The target is a DUF1450 domain-containing protein from Clostridium: MSKKVSFCMCNEGYEKLMEKVKEIHGDFVITENKCIGVCNLCGYKYIARVDGKLIESEDIEEAYNLIEASIRA

The starting antibody Fv, with VH and VL each numbered sequentially: VH: EVQLVQSGAEVKKPGASVKVSCKASGYSFTFYFMHWVRQAPGQGLEWIGGINPGNGRTYYRRKFQGRVTMTADTSTSTVYMELSSLRSEDTAVYYCARIVFDYEGQSSAMGYWGQGTLVTVSS VL: DVQVTQSPSSLSASVGDRVTITCRSSQSITRQSISSTLSWYLHKPGKAPQLLIYDASTRASGVPDRFSGSGSGTDFTLTISSLQPEDFATYYCLQEYYLTDTFGQGTKVEIK

The predicted pose of the binder on its target:
């Protein structure tokens, strides 16, 4: 089932997460945004939203795993 | 309630700089992106740029690149926009605007606006 | 740079009229087609602009039901179903495209 995954362009390193998600889930709506409502985290954590649900982690591999878990839920 | 209160009107000579402030209240200041928009007399709205107050990252429209600097002071919940090398064409009302937050959407639309600051550039 | 063109530039209308304003972008943002959104603003002299519609069709909080937005890709429409006295203003669309936002040139709605 198709999901919506949103990334914040202010979030350093988001491109690598986004490209991995795109590679596997090319039919999803995957967006780059100036803000996803947690700009306070952009400098400190990797962030994304899957159908609006916030994903955050200090570790990029964990962030990716959390994104995939939320996609498959 | 969200409030954005801007600094007062300014009169400047060509070549000077102006720094407009926008003090935010009623929300978690560092969570949301802040835009700056202006309107010169008889003209439409013009997006200048914006700032992520959480990490200070800025985005400027190309025509302002090199003349505009936006900063945020988290201790006072205030965003600043400084425009240098002023010309008469920079005479305008300057607005700060915060994004609307939509839990389901990821809009950067400008839902909350300051009252505006008139900057007049004249010799 | 994306060019955003509103139509018409101005119009005259009476209270109760149906008003339609269009916004056309020079380029569709297929990579971010859903999140690359268009919003609509109302602006009166001496007042701050007011958000009416975001995400092409979502009414902002407190905006009356007579305002509606539609469209996708490059063509978007703001409709005012029954014009009220407070609706005489200039209307702007705003297109988000990557790292920049671009306003249309505006549509002035005047009393006939």
């Amino acid at each position: 089932m198709s999901k919506k995954v949103s990334f914040c362009m202010c979030n350093e390193g988001y491109e690598k997460l986004m490209e991995k998600v795109k590679e596997i889930h090319g039919d999803f709506v995957i967006t780059e945004n100036k803000c996803i409502g947690v700009c306070n985290l952009c400098g400190y954590k990797y962030i994304a939203r899957v159908d609006g649900k916030l994903i955050e982690s200090e570790d990029i591999e964990e962030a990716y795993n959390l994104i995939e878990a939320s996609i498959r839920a | 309630e969200v409030q954005l209160v801007q600094s007062g009107a300014e009169v400047k000579k060509p070549g000077a700089s102006v720094k407009v402030s926008c003090k935010a209240s009623g929300y978690s200041f560092t969570f949301y992106f802040m835009h700056w928009v202006r309107q010169a007399p008889g003209q439409g709205l013009e997006w200048i740029g914006g700032i992520n107050p959480g990490n200070g990252r800025t985005y400027y429209r190309r025509k302002f690149q090199g003349r505009v600097t936006m900063t945020a002071d988290t201790s006072t919940s205030t965003v600043y926009m400084e425009l240098s090398s002023l010309r008469s064409e920079d005479t305008a009302v300057y607005y700060c605007a915060r994004i609307v937050f939509d839990y389901e959407g990821q809009s950067s639309a400008m839902g909350y606006w300051g009252q505006g600051t008139l900057v007049t550039v004249s010799s | 740079d994306v060019q955003v063109t509103q139509s018409p530039s101005s119009l005259s209308a009476s209270v109760g009229d149906r008003v339609t304003i269009t916004c056309r972008s020079s380029q569709s943002i297929t990579r971010q087609s859903i999140s690359s959104t268009l919003s609509w603003y109302l602006h009166k002299p001496g007042k701050a602009p007011q958000l009416l519609i975001y995400d092409a069709s979502t009414r902002a909080s407190g905006v009356p039901d007579r305002f509606s937005g539609s469209g996708s890709g490059t063509d978007f429409t703001l409709t005012i179903s029954s014009l009220q006295p407070e609706d005489f203003a200039t209307y702007y669309c705003l297109q988000e495209y990557y790292l920049t936002d671009t306003f249309g040139q505006g549509t002035k709605v005047e009393i006939k």

Every structure and binding effect described here is computed rather than measured.

## VH position 105

Does leucine in place of VH Gly105 favour or disfavour binding to the target?

It is predicted to favour binding, and this mutant becomes the parent sequence. Glycine only grazes target Lys4, whereas leucine hydrogen-bonds to it through its own backbone. VH Gln106 and Tyr59 also gain hydrogen bonds to the target backbone, though VH Phe101 loses contact with target Gly37. Leucine is less flexible than glycine and may steady the CDR-H3 loop.

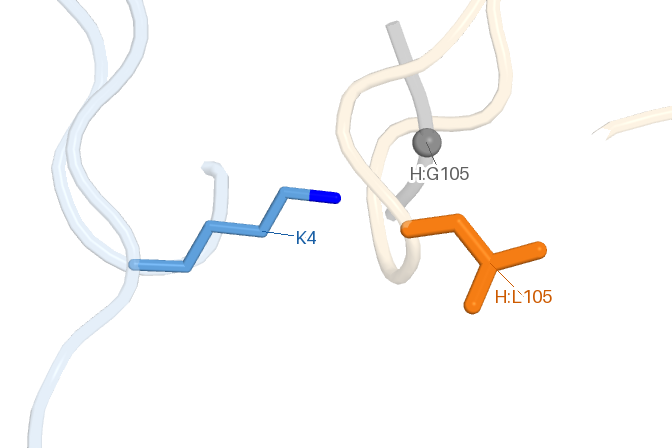
Leucine in place of VH Gly105 near target Lys4, with the old side chain gray, the new one orange and the target's residues blue. Each close-up shows one of several predicted models, with close polar atoms joined by dashes; the text goes by what most predictions agree on, which may be fewer bonds.

## VH position 33

On a budget that covers only improved binders, does lysine in place of VH Phe33 qualify?

It doesn't; predicted binding falls sharply. The phenylalanine ring rests against target Cys10, Lys34 and Cys35, while the mutant cannot be placed reliably on the target. A positive charge probably suits neither the cysteines nor the neighbouring lysine.

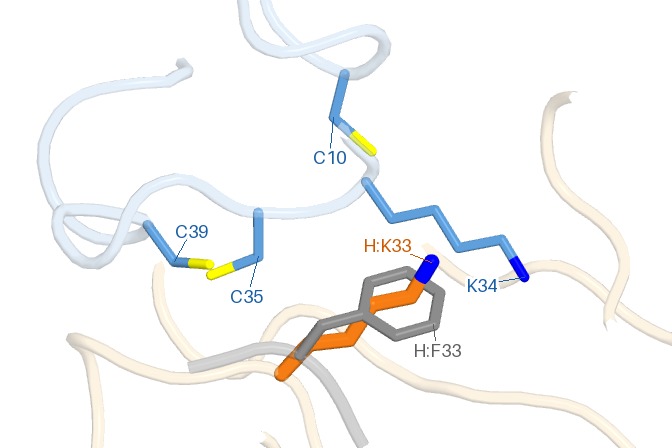
Lysine in place of VH Phe33, with target Cys10, Lys34, Cys35 and Cys39.

## VH position 99 and VL position 101

Do threonine in place of VH Ile99 and glutamate in place of VL Asp101 affect binding?

They seem to: modelled binding weakens. Threonine still touches target Cys35, and glutamate keeps the salt bridge to target Lys34, so the contacts leave the loss unexplained. A smaller, more polar side chain may cover the cysteine less well.

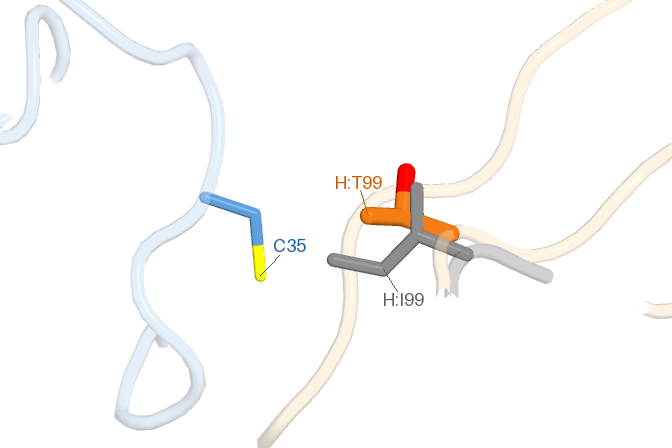
Threonine in place of VH Ile99, beside target Cys35.

## VH positions 31 and 57

If the binder carried threonine in place of VH Phe31 and lysine in place of VH Arg57, would it bind more strongly?

Yes, it is expected to, and both mutations join the parent sequence. Threonine gives up contacts with target Gly37, Val38 and Asn40 but keeps the backbone hydrogen bond with Cys39. Lysine settles against target Cys10, which arginine only brushes, and VH Phe101 regains target Gly37. Either mutation could account for the gain.

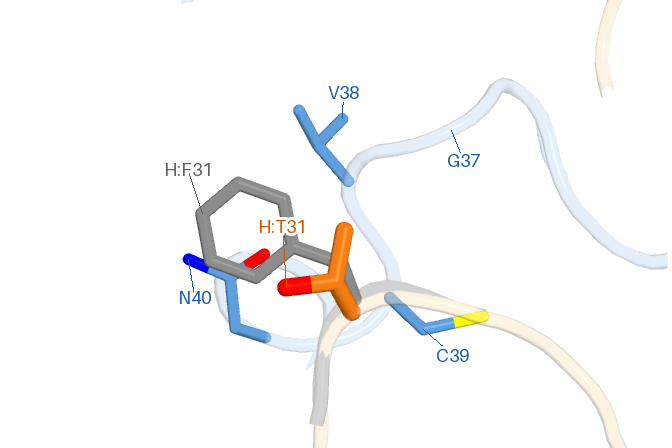
Threonine in place of VH Phe31, with target Gly37 to Asn40.

## VH positions 31 and 59

Should serine in place of VH Thr31, together with tryptophan in place of VH Tyr59, be avoided?

Yes, computed binding drops. Serine keeps the backbone bond with target Cys39 and adds a hydrogen bond to Asn40. Tryptophan lies against target Met9, Cys10 and Lys34 but lacks tyrosine's hydrogen bonds to the backbone of the first two. Losing those bonds is a plausible cause, though neither mutation is tested alone.

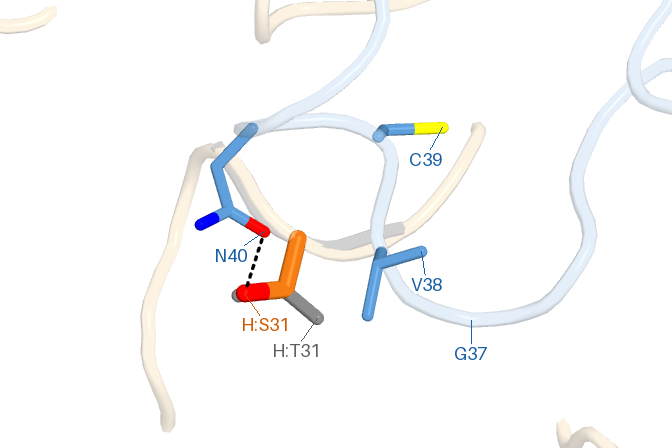
Serine in place of VH Thr31, with target Gly37 to Asn40.

## VH position 33 and VL position 34

Do tryptophan in place of VH Phe33 and serine in place of VL Ile34 favour or disfavour binding?

They are predicted to disfavour it. Tryptophan meets target Cys10, Lys34 and Cys35 just as phenylalanine does, while serine loses a faint contact with target Ile30 and Thr31. VH Tyr59 also loses its bond to target Cys10, and VL Tyr98 leaves target Met9, so the larger ring may be displacing its neighbours.

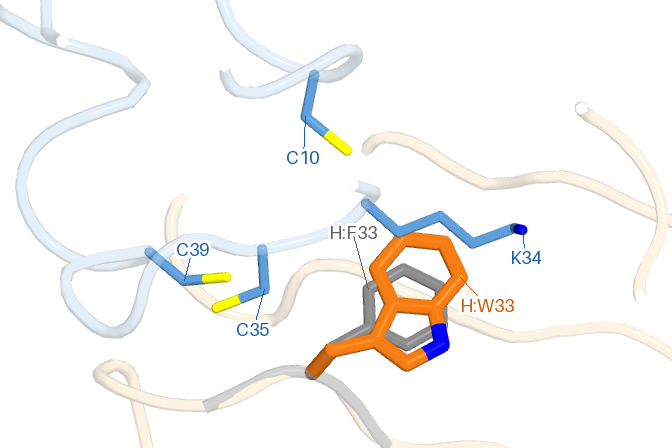
Tryptophan in place of VH Phe33, with target Cys10, Lys34, Cys35 and Cys39.

## VH position 106 and VL position 98

If only improvements are worth making, does a mutant with tyrosine in place of VH Gln106 and glutamate in place of VL Tyr98 qualify?

It doesn't; modelled binding goes far down. Glutamine hydrogen-bonds to target Ser6 and to the backbone of Lys4, Asp51 and Gly52. Tyrosine keeps the bonds to the last two only, and loses contact with target Arg49. In VL, glutamate hardly reaches target Met9, where the ring sits in the parent sequence. Both losses may matter.

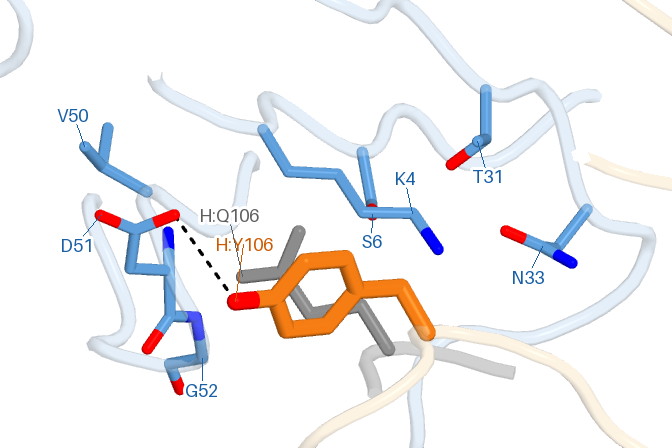
Tyrosine in place of VH Gln106, with target residues including Lys4, Ser6, Asp51 and Gly52.

## VH position 55 and VL position 33

Do isoleucine in place of VH Asn55 and tyrosine in place of VL Ser33 change how well the antibody binds?

They don't appear to in the prediction, and neither is kept. Isoleucine trades a hydrogen bond to the target Cys10 backbone for packing against Cys10 and Cys42. Tyrosine leans on target Lys22 and Ile30, which serine only skims, while VH Thr30 stops packing against target Asn40. The gains and losses may cancel.

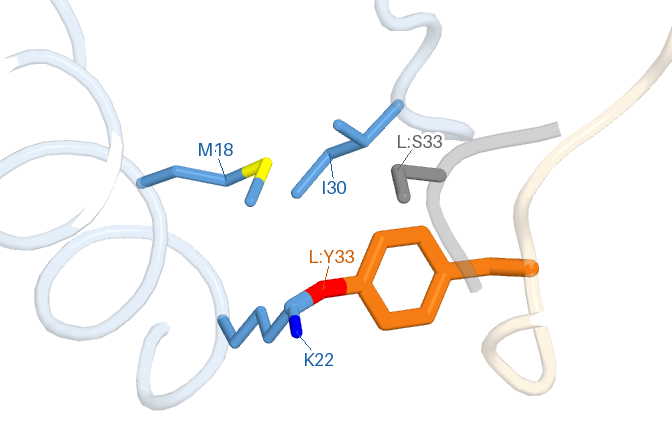
Tyrosine in place of VL Ser33 near target Met18, Lys22 and Ile30, with the old binder laid onto the new pose.

## VL positions 100 and 101

With aspartate in place of VL Thr100 and glutamate in place of VL Asp101, would binding get stronger?

No, predicted binding stays about the same, and the parent sequence stands. Position 100 remains at the fringe of target Lys34 despite its new charge, and position 101 keeps its salt bridge. That glutamate is tolerated here suggests, without proving, that threonine at VH 99 causes the earlier loss.

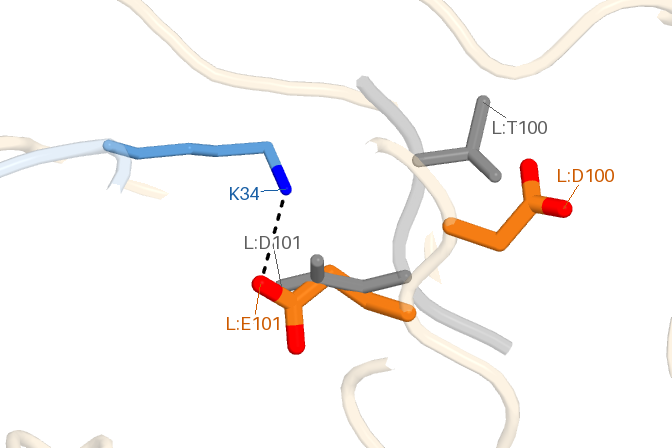
Aspartate in place of VL Thr100 and glutamate in place of VL Asp101, beside target Lys34.

## VH positions 32 and 106

Is phenylalanine in place of VH Tyr32, with tyrosine in place of VH Gln106, a combination to avoid?

Yes, computed binding drops steeply. Phenylalanine preserves the contact with target Gly37, but tyrosine at 106 again lacks the hydrogen bonds to target Lys4 and Ser6. Both mutants carrying this tyrosine fare badly, which suggests that a rigid ring cannot stand in for glutamine's flexible amide.

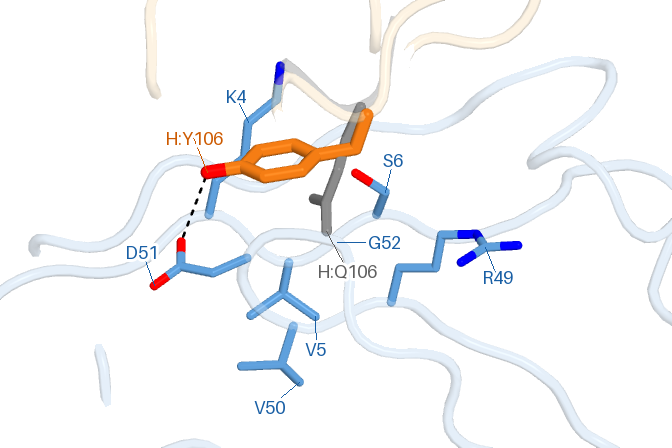
Tyrosine in place of VH Gln106, with target Lys4 to Ser6 and Arg49 to Gly52.

## VH position 31 and VL position 100

Do tyrosine in place of VH Thr31 and tryptophan in place of VL Thr100 favour or disfavour binding?

They are predicted to do neither, and are not carried forward. Tyrosine adds contact with target Asn40 and keeps the backbone bond with Cys39, which needs no particular side chain. Tryptophan, for all its size, remains only marginally in touch with target Lys34.

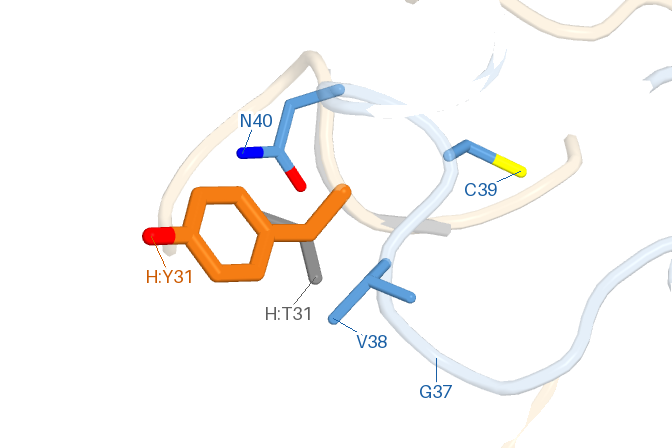
Tyrosine in place of VH Thr31, with target Gly37 to Asn40.

## VH positions 52 and 106

Do isoleucine in place of VH Asn52 and arginine in place of VH Gln106 have any effect on binding?

They seem to: predicted binding weakens greatly. In the parent sequence, asparagine nestles against target Cys10 and Cys39, and glutamine lies against target Lys4 and Arg49. The mutant yields no trustworthy structure, so explanations are tentative. Arginine may be repelled by those positive residues, and branched isoleucine may fit poorly by the cysteines.

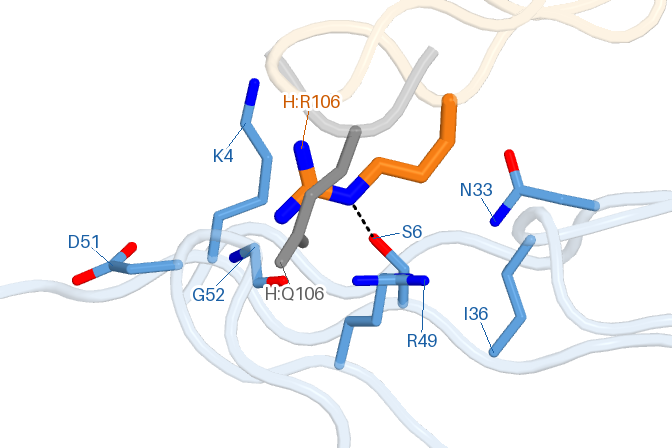
Arginine in place of VH Gln106, with target residues including Lys4, Ser6, Arg49 and Asp51.

## VH positions 31 and 106

If the binder carried serine in place of VH Thr31 and methionine in place of VH Gln106, would its binding strengthen?

No, it is expected to weaken a great deal. Serine again adds a hydrogen bond to target Asn40. Methionine, close to glutamine in size, still touches target Lys4, Ser6, Arg49 and Gly52 but makes none of the hydrogen bonds. Filling the space is apparently not enough, although serine may share the blame.

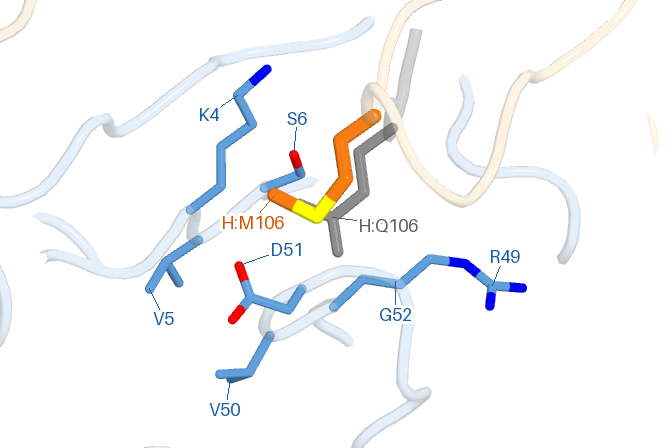
Methionine in place of VH Gln106, with target Lys4 to Ser6 and Arg49 to Gly52.

## VH position 52 and VL position 32

Should methionine in place of VH Asn52, paired with glutamate in place of VL Gln32, be avoided?

Yes, modelled binding falls a long way. Methionine keeps the contacts with target Cys10 and Cys39 and adds Cys35, but VH Tyr59 loses its bond to target Cys10 and its contact with Lys34. Glutamate loses glutamine's light touch on target Lys22, Gly26 and Ile30. The longer side chain at 52 may disturb the fit around the cysteines.

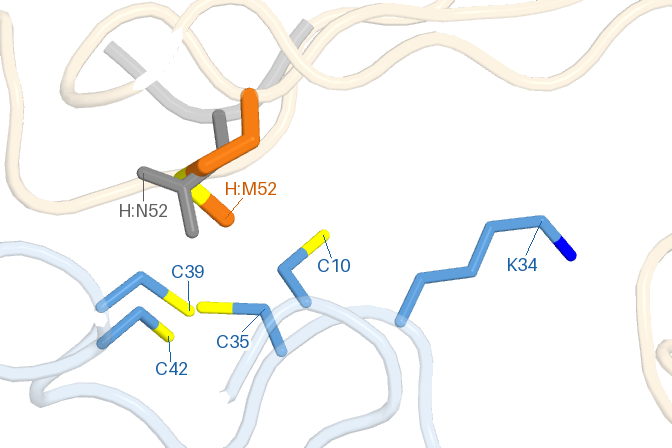
Methionine in place of VH Asn52, with target Cys10, Lys34, Cys35, Cys39 and Cys42.

## VH position 103 and VL position 99

Should valine in place of VH Tyr103, paired with aspartate in place of VL Leu99, be avoided?

No, the pair boosts predicted binding and enters the parent sequence. Valine rests on target Gly52, whereas tyrosine lies against Arg49. Aspartate gives up leucine's contact with target Met9 and hydrogen-bonds through its backbone to Lys34, whose positive charge may also suit it. VL Arg31 gains contact with target Val29. The share due to each mutation is unknown.

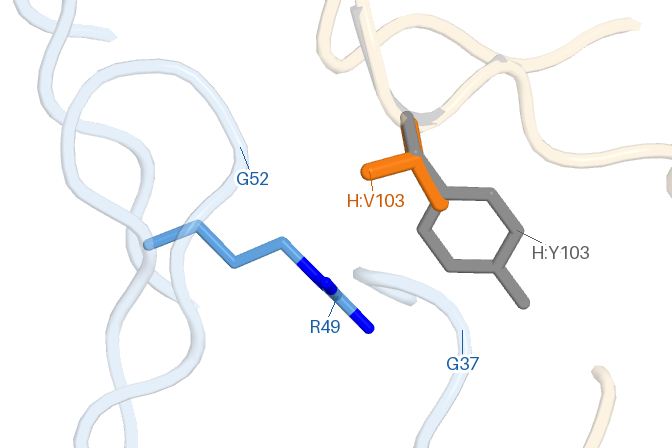
Valine in place of VH Tyr103, with target Gly37, Arg49 and Gly52.

## VH position 55 and VL position 98

Do phenylalanine in place of VH Asn55 and glycine in place of VL Tyr98 favour or disfavour binding?

They do neither in the prediction, so the parent sequence is unchanged. Phenylalanine exchanges the hydrogen bond to target Cys10 for contact with Gly43, and glycine gives up the ring's packing against target Met9 and Glu32. Either the lost contacts matter little or the new one makes up for them.

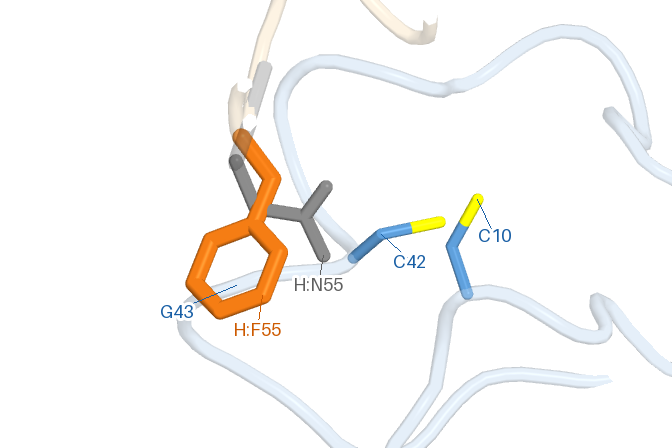
Phenylalanine in place of VH Asn55, with target Cys10, Cys42 and Gly43.

## VH position 52 and VL position 31

With funds only for stronger binders, does a mutant with phenylalanine in place of both VH Asn52 and VL Arg31 qualify?

It doesn't; computed binding is far lower. VL 31 loses its contact with target Val29 and its backbone bond with Ile30. The ring at VH 52 still meets target Cys10 and Cys39, but nearby contacts shift: VH Phe33 leaves target Cys35 as VH Tyr32 and Phe101 move onto it. This suggests crowding, though the VL loss may count as much.

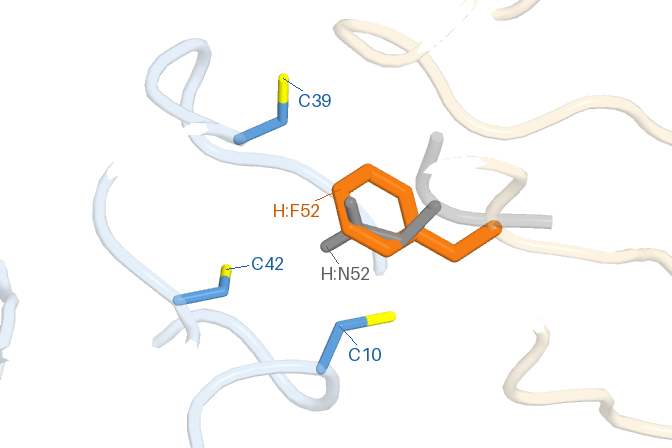
Phenylalanine in place of VH Asn52, with target Cys10, Cys39 and Cys42.

## What the target wants

The best design overall is the last parent sequence: VH: EVQLVQSGAEVKKPGASVKVSCKASGYSFTTYFMHWVRQAPGQGLEWIGGINPGNGKTYYRRKFQGRVTMTADTSTSTVYMELSSLRSEDTAVYYCARIVFDVELQSSAMGYWGQGTLVTVSS VL: DVQVTQSPSSLSASVGDRVTITCRSSQSITRQSISSTLSWYLHKPGKAPQLLIYDASTRASGVPDRFSGSGSGTDFTLTISSLQPEDFATYYCLQEYYDTDTFGQGTKVEIK

It carries VH Thr31, Lys57, Val103 and Leu105 along with VL Asp99, and is predicted to bind far better than the starting antibody.

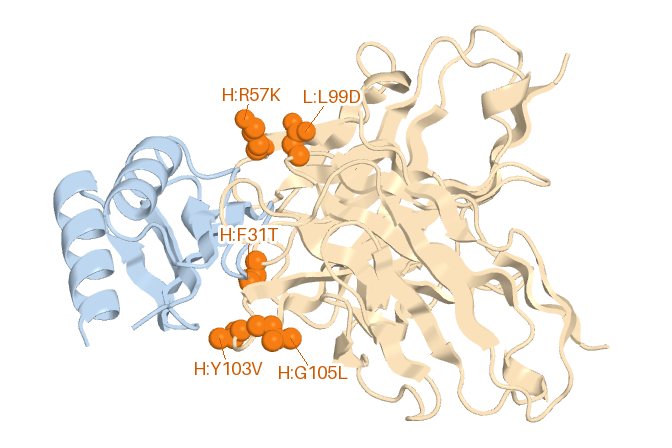
The whole final complex, with the target pale blue, the binder pale orange and the side chains that differ from the start as orange spheres.

The predictions favour glutamine at VH 106, whose amide can both donate and accept hydrogen bonds among target Lys4, Ser6, Asp51 and Gly52. Every mutant with tyrosine, arginine or methionine there fares far worse, although each carries a second mutation. Next door at VH 105, leucine is preferred to glycine, the only gain traced to a single mutation.

Around target Cys10, Cys35 and Cys39, they favour a close fit from VH: phenylalanine at 33, a small asparagine at 52, a hydrogen-bonding tyrosine at 59 and a hydrophobic isoleucine at 99. Lysine at 33 is best avoided, and the paired mutants argue against extra bulk at 33, 52 or 59. Target Lys34 is met by acidic side chains, with salt bridges from VL Glu96 and Asp101.

VH Thr31 with Lys57, and VH Val103 with VL Asp99, are favoured as pairs. VH 55 and VL 33, 98 and 100 look more forgiving, but none of the aromatic rings tried at VH 55, VL 33 or VL 100 comes with a predicted gain in binding.